An arginine juts from a helix of the target, a DUF302 domain-containing protein from a Chloroflexota bacterium. A second arginine sits beside it, and beyond them lies a nonpolar, methionine-rich surface. A helical minibinder of 74 residues is modelled across this site. Every structure and binding outcome here is computed, not measured.

Target sequence: MFQVMLEFDEEWAVNDSHRVEGNFDCEIAVSPIIAKRRAGVYLAMHVTMMTLAGTPTLVVGERPVWRCPVYFNYLPLGEVGTLGTIEVDAQTGEAIPLTPEQISAMQERANAIATRLAPRAVAAV

Starting binder: RLKEIAKREIEQLTPENALEIFRRLLQALEENDDDSPEAQRVYEIAQRMAGVLQAGPTEEAVAALKASALRALN

Here is the predicted structure of the unmutated complex.
């Protein structure tokens, strides 16, 4: 699946209805499957092995990116919850680094989900 | 070459070193990733290793993973 997301400033006029017309032209050098893999490797290395990058959405703008949801991946159940998002540069294929605060937040959310599952999955660390 | 690195690491796979091998595969992917079918195969093997590690790496699970991973890599 291929999706495109347009982002608008908060200065969007307060109206009851709008019509949007426009053109965009940007080079997309990185396929969604590569972006998803790059995100997944980054997450496993820097956040936790129990992460999975979901279906990328192409976000167009001055610098296009692939935006992936990040799921907690508990294998008996699969994708059990959302930990956040990660972006991959659609032109270079490089994962955009998460800040230490973003990483900590994802790890805390992952631990909270694991704790809710944990009487049976004790010692999963 | 990513395929060669992955085969070498997987041949060393045991229950005791499974976490270390997993980390080495991720490092190899980060350093050598390209638009090849081999990169996707190595990543899928790493995902299966994460599952084995999560469930607890028994000798049976590791042996099965090792055999199937080596077949997938050639």
């Amino acid at each position: 699946m291929f999706q495109v997301m347009l982002e608008f400033d908060e200065e969007w006029a307060v109206n009851d209805s709008h019509r949007v017309e426009g053109n965009f032209d940007c080079e997309i050098a990185v396929s969604p499957i590569i972006a998803k893999r790059r995100a997944g490797v980054y997450l496993a290395m820097h956040v936790t092995m129990m992460t999975l990058a979901g279906t990328p959405t192409l976000v167009v703008g001055e610098r296009p990116v692939w935006r992936c949801p990040v799921y907690f991946n508990y294998l008996p159940l699969g994708e059990v919850g959302t930990l956040g998002t990660i972006e991959v540069d659609a032109q270079t294929g490089e994962a955009i680094p998460l800040t230490p605060e973003q990483i900590s937040a994802m790890q805390e959310r992952a631990n909270a989900i694991a704790t809710r599952l944990a009487p049976r999955a004790v010692a999963a660390v | 070459r990513l395929k060669e690195i992955a085969k070498r690491e997987i041949e060393q796979l045991t229950p005791e070193n499974a976490l270390e091998i997993f980390r080495r595969l991720l490092q190899a992917l980060e350093e050598n990733d390209d638009d090849s079918p081999e990169a996707q195969r190595v990543y899928e093997i790493a995902q299966r290793m994460a599952g084995v590690l999560q469930a607890g790496p028994t000798e049976e699970a590791v042996a099965a993973l090792k055999a199937s991973a080596l077949r997938a890599l050639n």

From helix 2, the binder's Phe22, Leu26, Leu29 and Glu30 cover target Val41, Ala44, Met45 and Met49. In the following loop, binder Asp33 pairs with the two arginines, target Arg37 and Arg38. Helix 3 lays Tyr43 against target Arg37, Gly40 and Val41, and Gln54 against target Met50 and Tyr74. Below, residues are the binder's unless marked as the target's.

## Variant 1

Phe22→Tyr, Glu30→Asp and Ala39→Phe may make binding far weaker than in the starting design. The original residues touch target Met49, Met45 and, faintly, Arg37. The variant cannot be placed reliably, so its contacts offer no explanation.

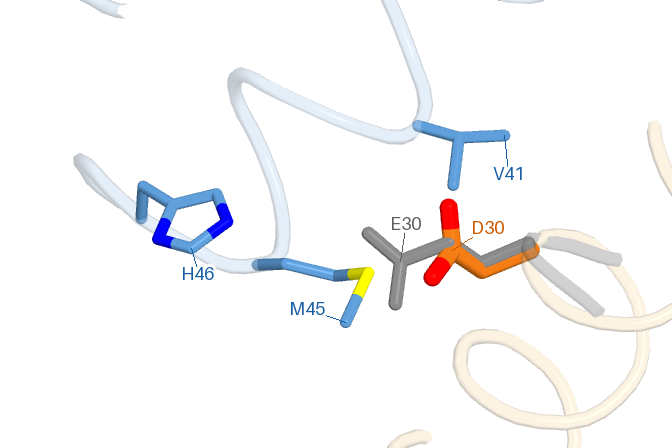
Glu30→Asp, with the old side chain gray, the new one orange, and target Val41, Met45 and His46 blue. Dashes in these pictures mark polar contacts in a single prediction; some don't hold up in repeat predictions, and the text doesn't count them.

## Variant 2

Against the starting design, the combination Phe22→Val, Leu26→Ala, Glu30→Asp and Leu53→Ile likely loses on binding. Ala26 only grazes target Ala44 and Met45, which leucine covered, and Ile53 leaves target Met49. Reduced nonpolar burial may outweigh new contacts from Arg23 and Gln47.

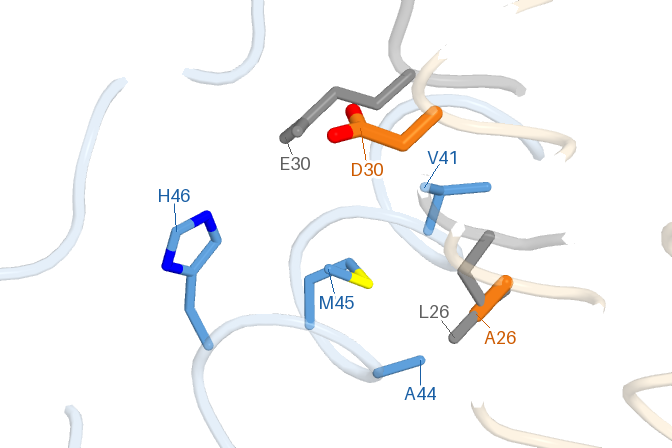
Leu26→Ala and Glu30→Asp with target Val41, Ala44, Met45 and His46.

## Variant 3

Leu26→Tyr is expected to leave the binder less able to bind. Tyrosine keeps target Ala44 and Met45 and adds Val41, so touching more residues is not enough. Its long, hydroxyl-tipped side chain may fit less comfortably.

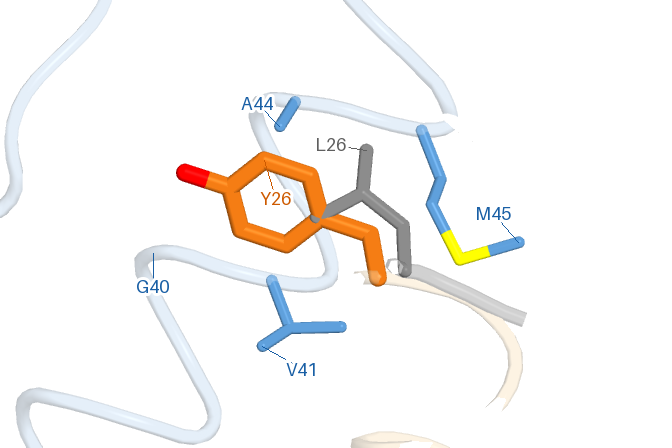
Leu26→Tyr with target Gly40, Val41, Ala44 and Met45.

## Variant 4

With Leu26→Val, predicted affinity decreases. Valine still meets target Ala44 and Met45, but it is shorter and branches near the backbone, so it may fill the space and support helix 2 less well.

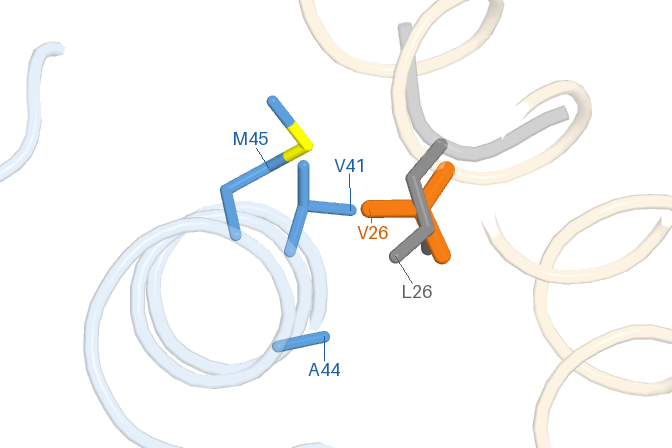
Leu26→Val with target Val41, Ala44 and Met45.

## Variant 5

Phe22→Leu, Leu26→Met, Leu29→Asp and Asp34→Asn are predicted to render the binder far less potent. No dependable bound structure emerges. Putting a charge where Leu29 covered target Val41 is a plausible cost, though it is not tested alone.

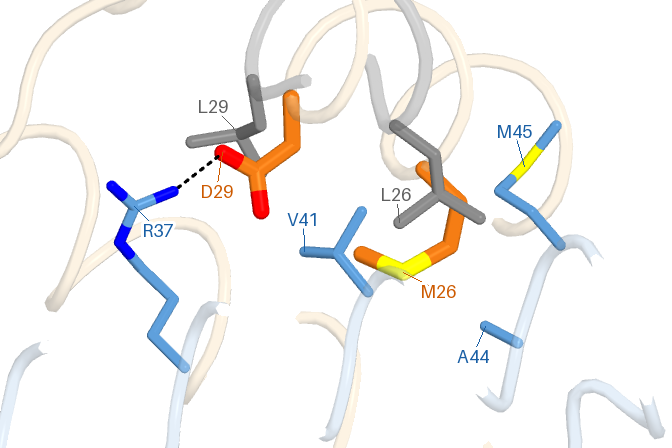
Leu26→Met and Leu29→Asp with target Arg37, Val41, Ala44 and Met45.

## Variant 6

Leu26→His likely ties with the starting design. The compact ring contacts target Val41, Ala44 and Met45, while Glu30 trades target Met45 for a hydrogen bond to target His46. Position 26 seems to tolerate some polarity at roughly leucine's size. The substitution is not kept.

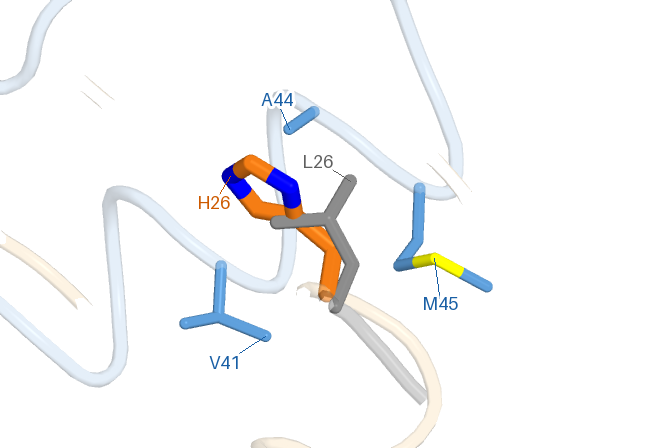
Leu26→His with target Val41, Ala44 and Met45.

## Variant 7

Phe22→Asp, Glu30→Val and Tyr43→Lys are expected to leave the binder much less able to bind, and its placement becomes uncertain. Charges replace the rings that covered target Met49, Gly40 and Val41, and burying them there would probably be costly.

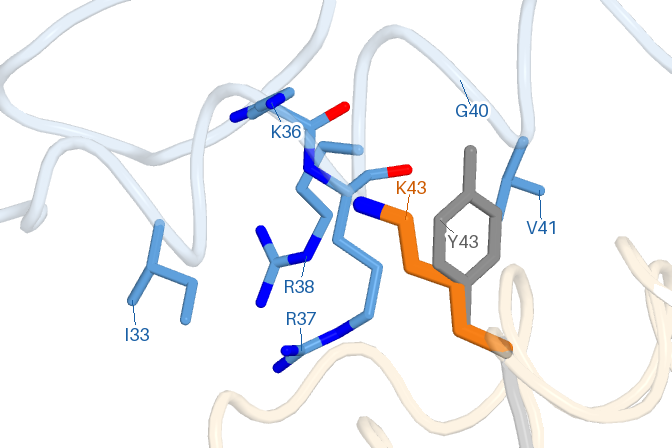
Tyr43→Lys, overlaid on the earlier design's pose, with target residues including Arg37, Gly40 and Val41.

## Variant 8

With Leu26→Val, Gln27→Lys, Ala39→Trp and Gln54→Phe, computed affinity falls. Trp39 meets target Arg37 and Val41, and Phe54 newly reaches target Phe72, Ala114 and Leu117. However, the binder shifts, parting Leu29 from target Val41 and Gln40 from target Arg37. Since Val26 is unfavorable alone, the result says little about its companions.

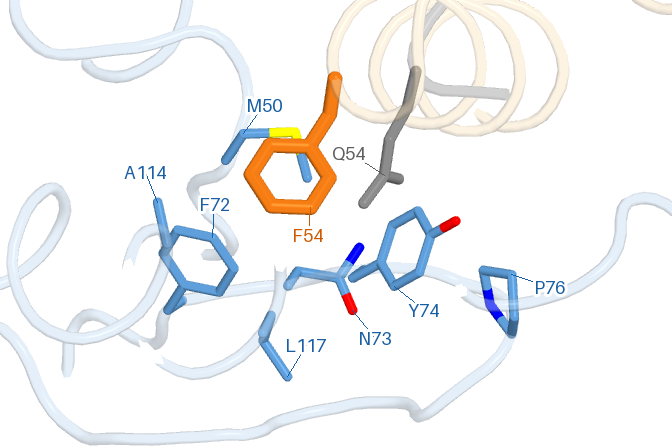
Gln54→Phe with target residues including Met50, Phe72, Tyr74, Ala114 and Leu117.

## Variant 9

Leu19→Met, Glu30→Met, Tyr43→Asn and Gly51→Phe are predicted to weaken binding greatly. There is no trustworthy complex to inspect. As in variant 7, losing Tyr43's broad contact with the target helix is one possible cause.

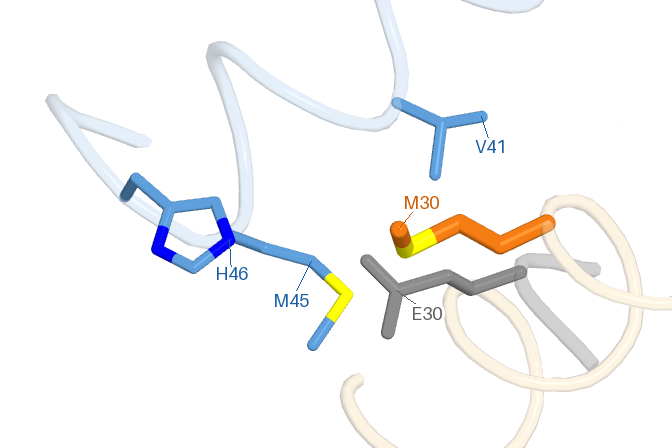
Glu30→Met with target Val41, Met45 and His46.

## Variant 10

Against the starting design, Asp35→Tyr likely wins on binding. This loop residue still rests on target Ile34 and now hydrogen-bonds to the backbone of target Thr92. A ring probably suits isoleucine better than a carboxylate does, enough to offset the lost links from Asp33 to target Arg38 and from Asp34 to target Arg37. This becomes the best design so far.

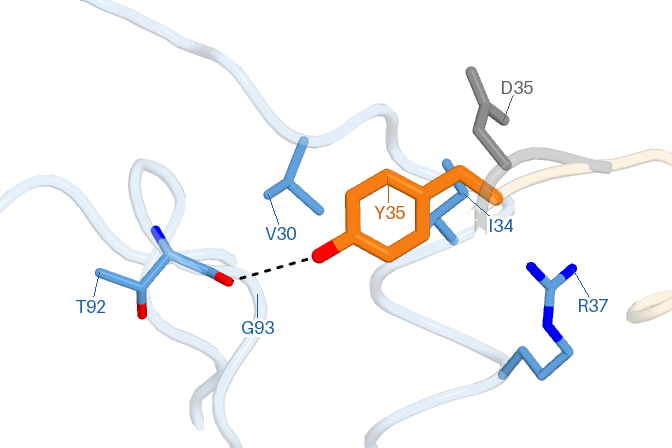
Asp35→Tyr with target Val30, Ile34, Arg37, Thr92 and Gly93.

## Variant 11

Leu73→Phe is expected to bind less well than the best design so far. Neither side chain, on helix 4, holds a contact with the target. The loop regains its earlier arginine links and Tyr35 loses target Thr92, but the contacts do not reveal how this distant substitution acts.

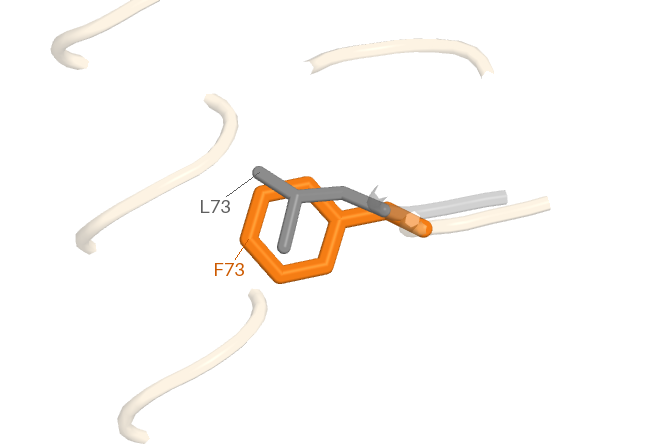
Leu73→Phe, with no target residue near enough to draw.

## Variant 12

With Ala18→Met, Glu30→Ala and Tyr35→Asp, predicted affinity drops. Met18 lies off the interface, and Ala30 still touches target Met45. Restoring Asp35 undoes variant 10, including the bond to target Thr92, which probably contributes to the loss.

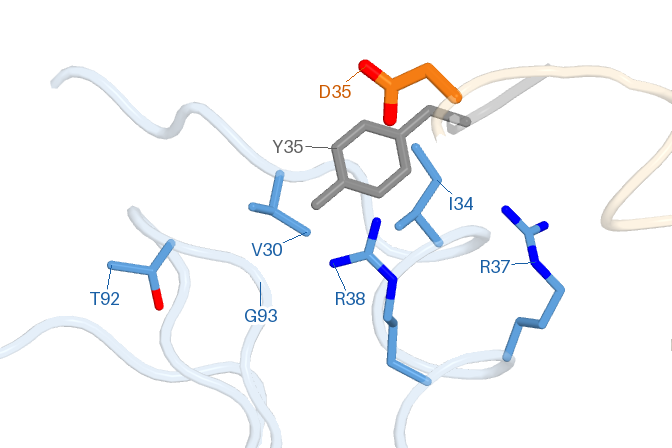
Tyr35→Asp with target residues including Ile34, Arg37, Arg38 and Thr92.

## Variant 13

Glu30→Asn, Ser36→Asp and Gln54→Phe are predicted to make the binder more potent than the best design so far. Asn30 keeps target Met45 and hydrogen-bonds to target Arg38, while Asp36 has no lasting contact. Phe54 exchanges glutamine's hydrogen bonds to the target backbone for wider packing among target Met50, Phe72, Tyr74, Ala114 and Leu117.

That nonpolar patch plausibly suits a ring, a benefit that other substitutions may have masked in variant 8. The credit cannot be divided, and all three substitutions carry forward.

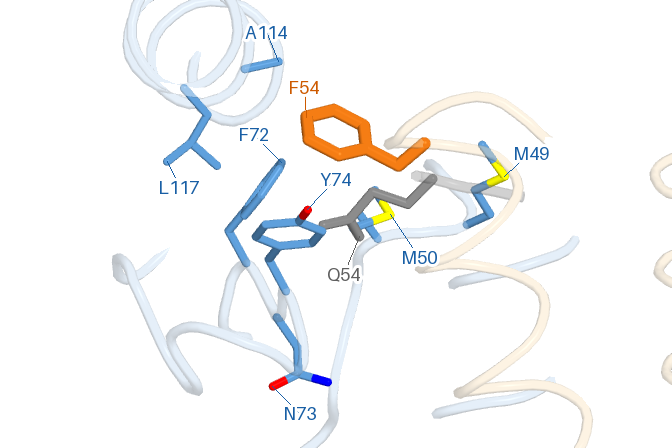
Gln54→Phe with target residues including Met50, Phe72, Tyr74, Ala114 and Leu117.

## Variant 14

The set Phe22→Leu, Leu29→Phe, Tyr43→Met and Phe54→Leu likely loses heavily to the best design so far, with no reliable placement. Three interface rings disappear and a new one replaces the leucine facing target Val41. All four replacements are nonpolar, suggesting that shape matters too.

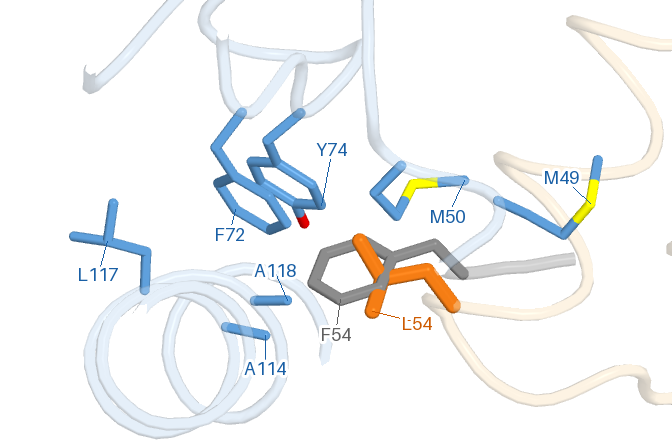
Phe54→Leu with target residues including Met50, Phe72, Tyr74 and Ala114.

## Variant 15

Leu53→Ile is expected to leave binding about as strong. Both isomers contact target Met49 from helix 3, although isoleucine lost that contact amid the other changes of variant 2. Leu53 stays.

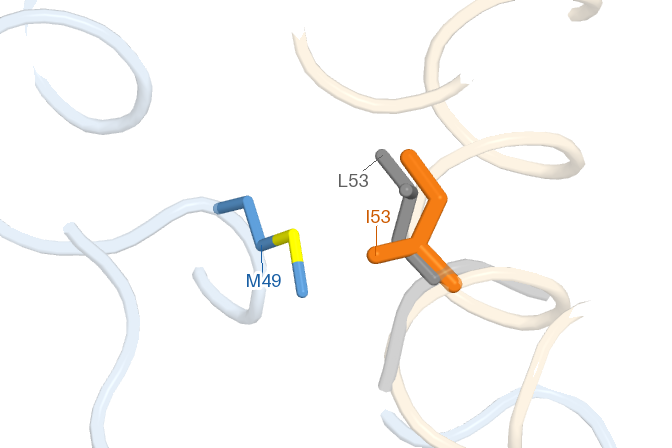
Leu53→Ile with target Met49.

## Variant 16

With Gln40→Arg, Gly51→Val and Phe54→Met, modelled affinity falls sharply. Arg40 loses glutamine's hydrogen bond to target Arg37 and brings a like charge near it. Met54 touches only target Met49 and Met50, abandoning most of the ring's patch. Val51's new contact with target Leu75 apparently cannot compensate.

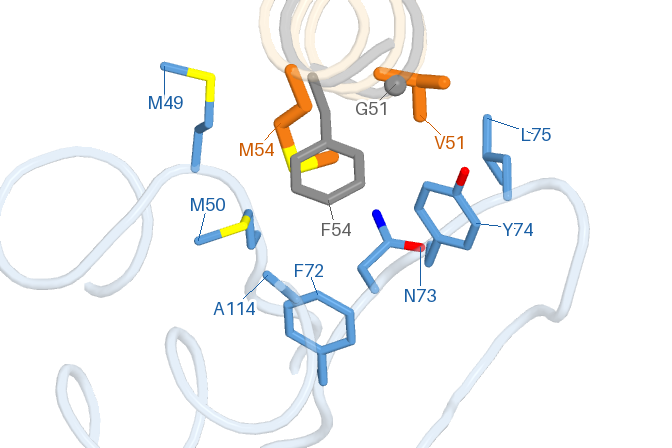
Phe54→Met and Gly51→Val with target residues including Met49, Met50, Tyr74 and Leu75.

## Variant 17

Phe22→Tyr, Asp33→Trp, Ala39→Gly and Gln47→Ile are predicted to strengthen binding over the best design so far. Where Asp33 no longer had a stable partner, Trp33 lies against target Ile34, Arg38 and Gly93, and its backbone hydrogen-bonds to target Arg37. Gly39 withdraws from that arginine, perhaps making room for its new bonds with Asp36 and the Tyr35 backbone, while Asp34 loses its contacts. Ile47 settles on target Leu52, and Tyr22 keeps target Met49. Added burial may explain the gain, but no substitution is isolated. All four are kept.

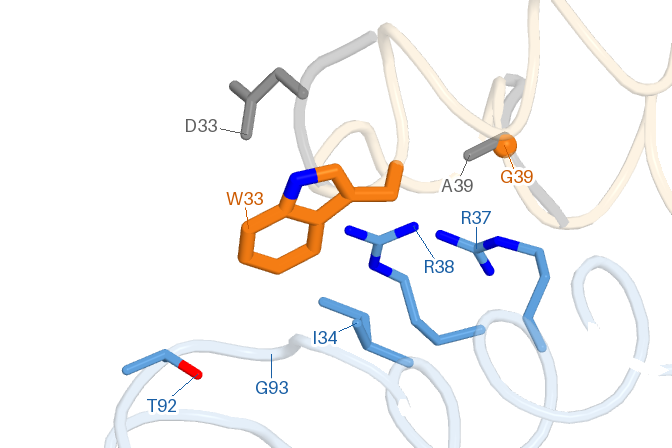
Asp33→Trp and Ala39→Gly, with the old binder overlaid on the new pose, beside target Ile34, Arg37, Arg38, Thr92 and Gly93.

## What the target asks of a binder

Variant 17 is the best design overall, predicted to bind far better than the start.

Final binder: RLKEIAKREIEQLTPENALEIYRRLLQALNENWDYDPEGQRVYEIAIRMAGVLFAGPTEEAVAALKASALRALN

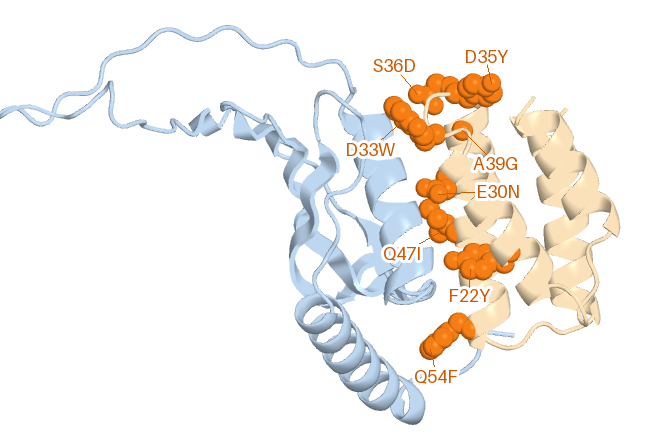
The final complex, with the target pale blue, the binder pale orange and side chains that differ from the start as orange spheres.

The predictions favor well-fitted cover for the target's nonpolar surface: a ring at binder position 22 and leucine or isoleucine at 53 for target Met49, leucines at 26 and 29 for target Val41, Ala44 and Met45, and Tyr43 over target Gly40. Histidine is tolerated at 26. The best design extends this cover with Ile47 on target Leu52 and Phe54 among target Met50, Tyr74 and Ala114.

Around the target's arginines, the predictions favor aromatic loop residues at 33 and 35 alongside polar partners: Asn30 for target Arg38, and Asp36, Gln40 and the loop backbone for target Arg37. Of the retained substitutions, only Asp35→Tyr has support on its own.

They disfavor valine or tyrosine at 26 and phenylalanine at 73. With less certainty, since these changes come in groups, they also argue against charges at 22 or 29, arginine at 40, and giving up the rings at 22, 43 or 54.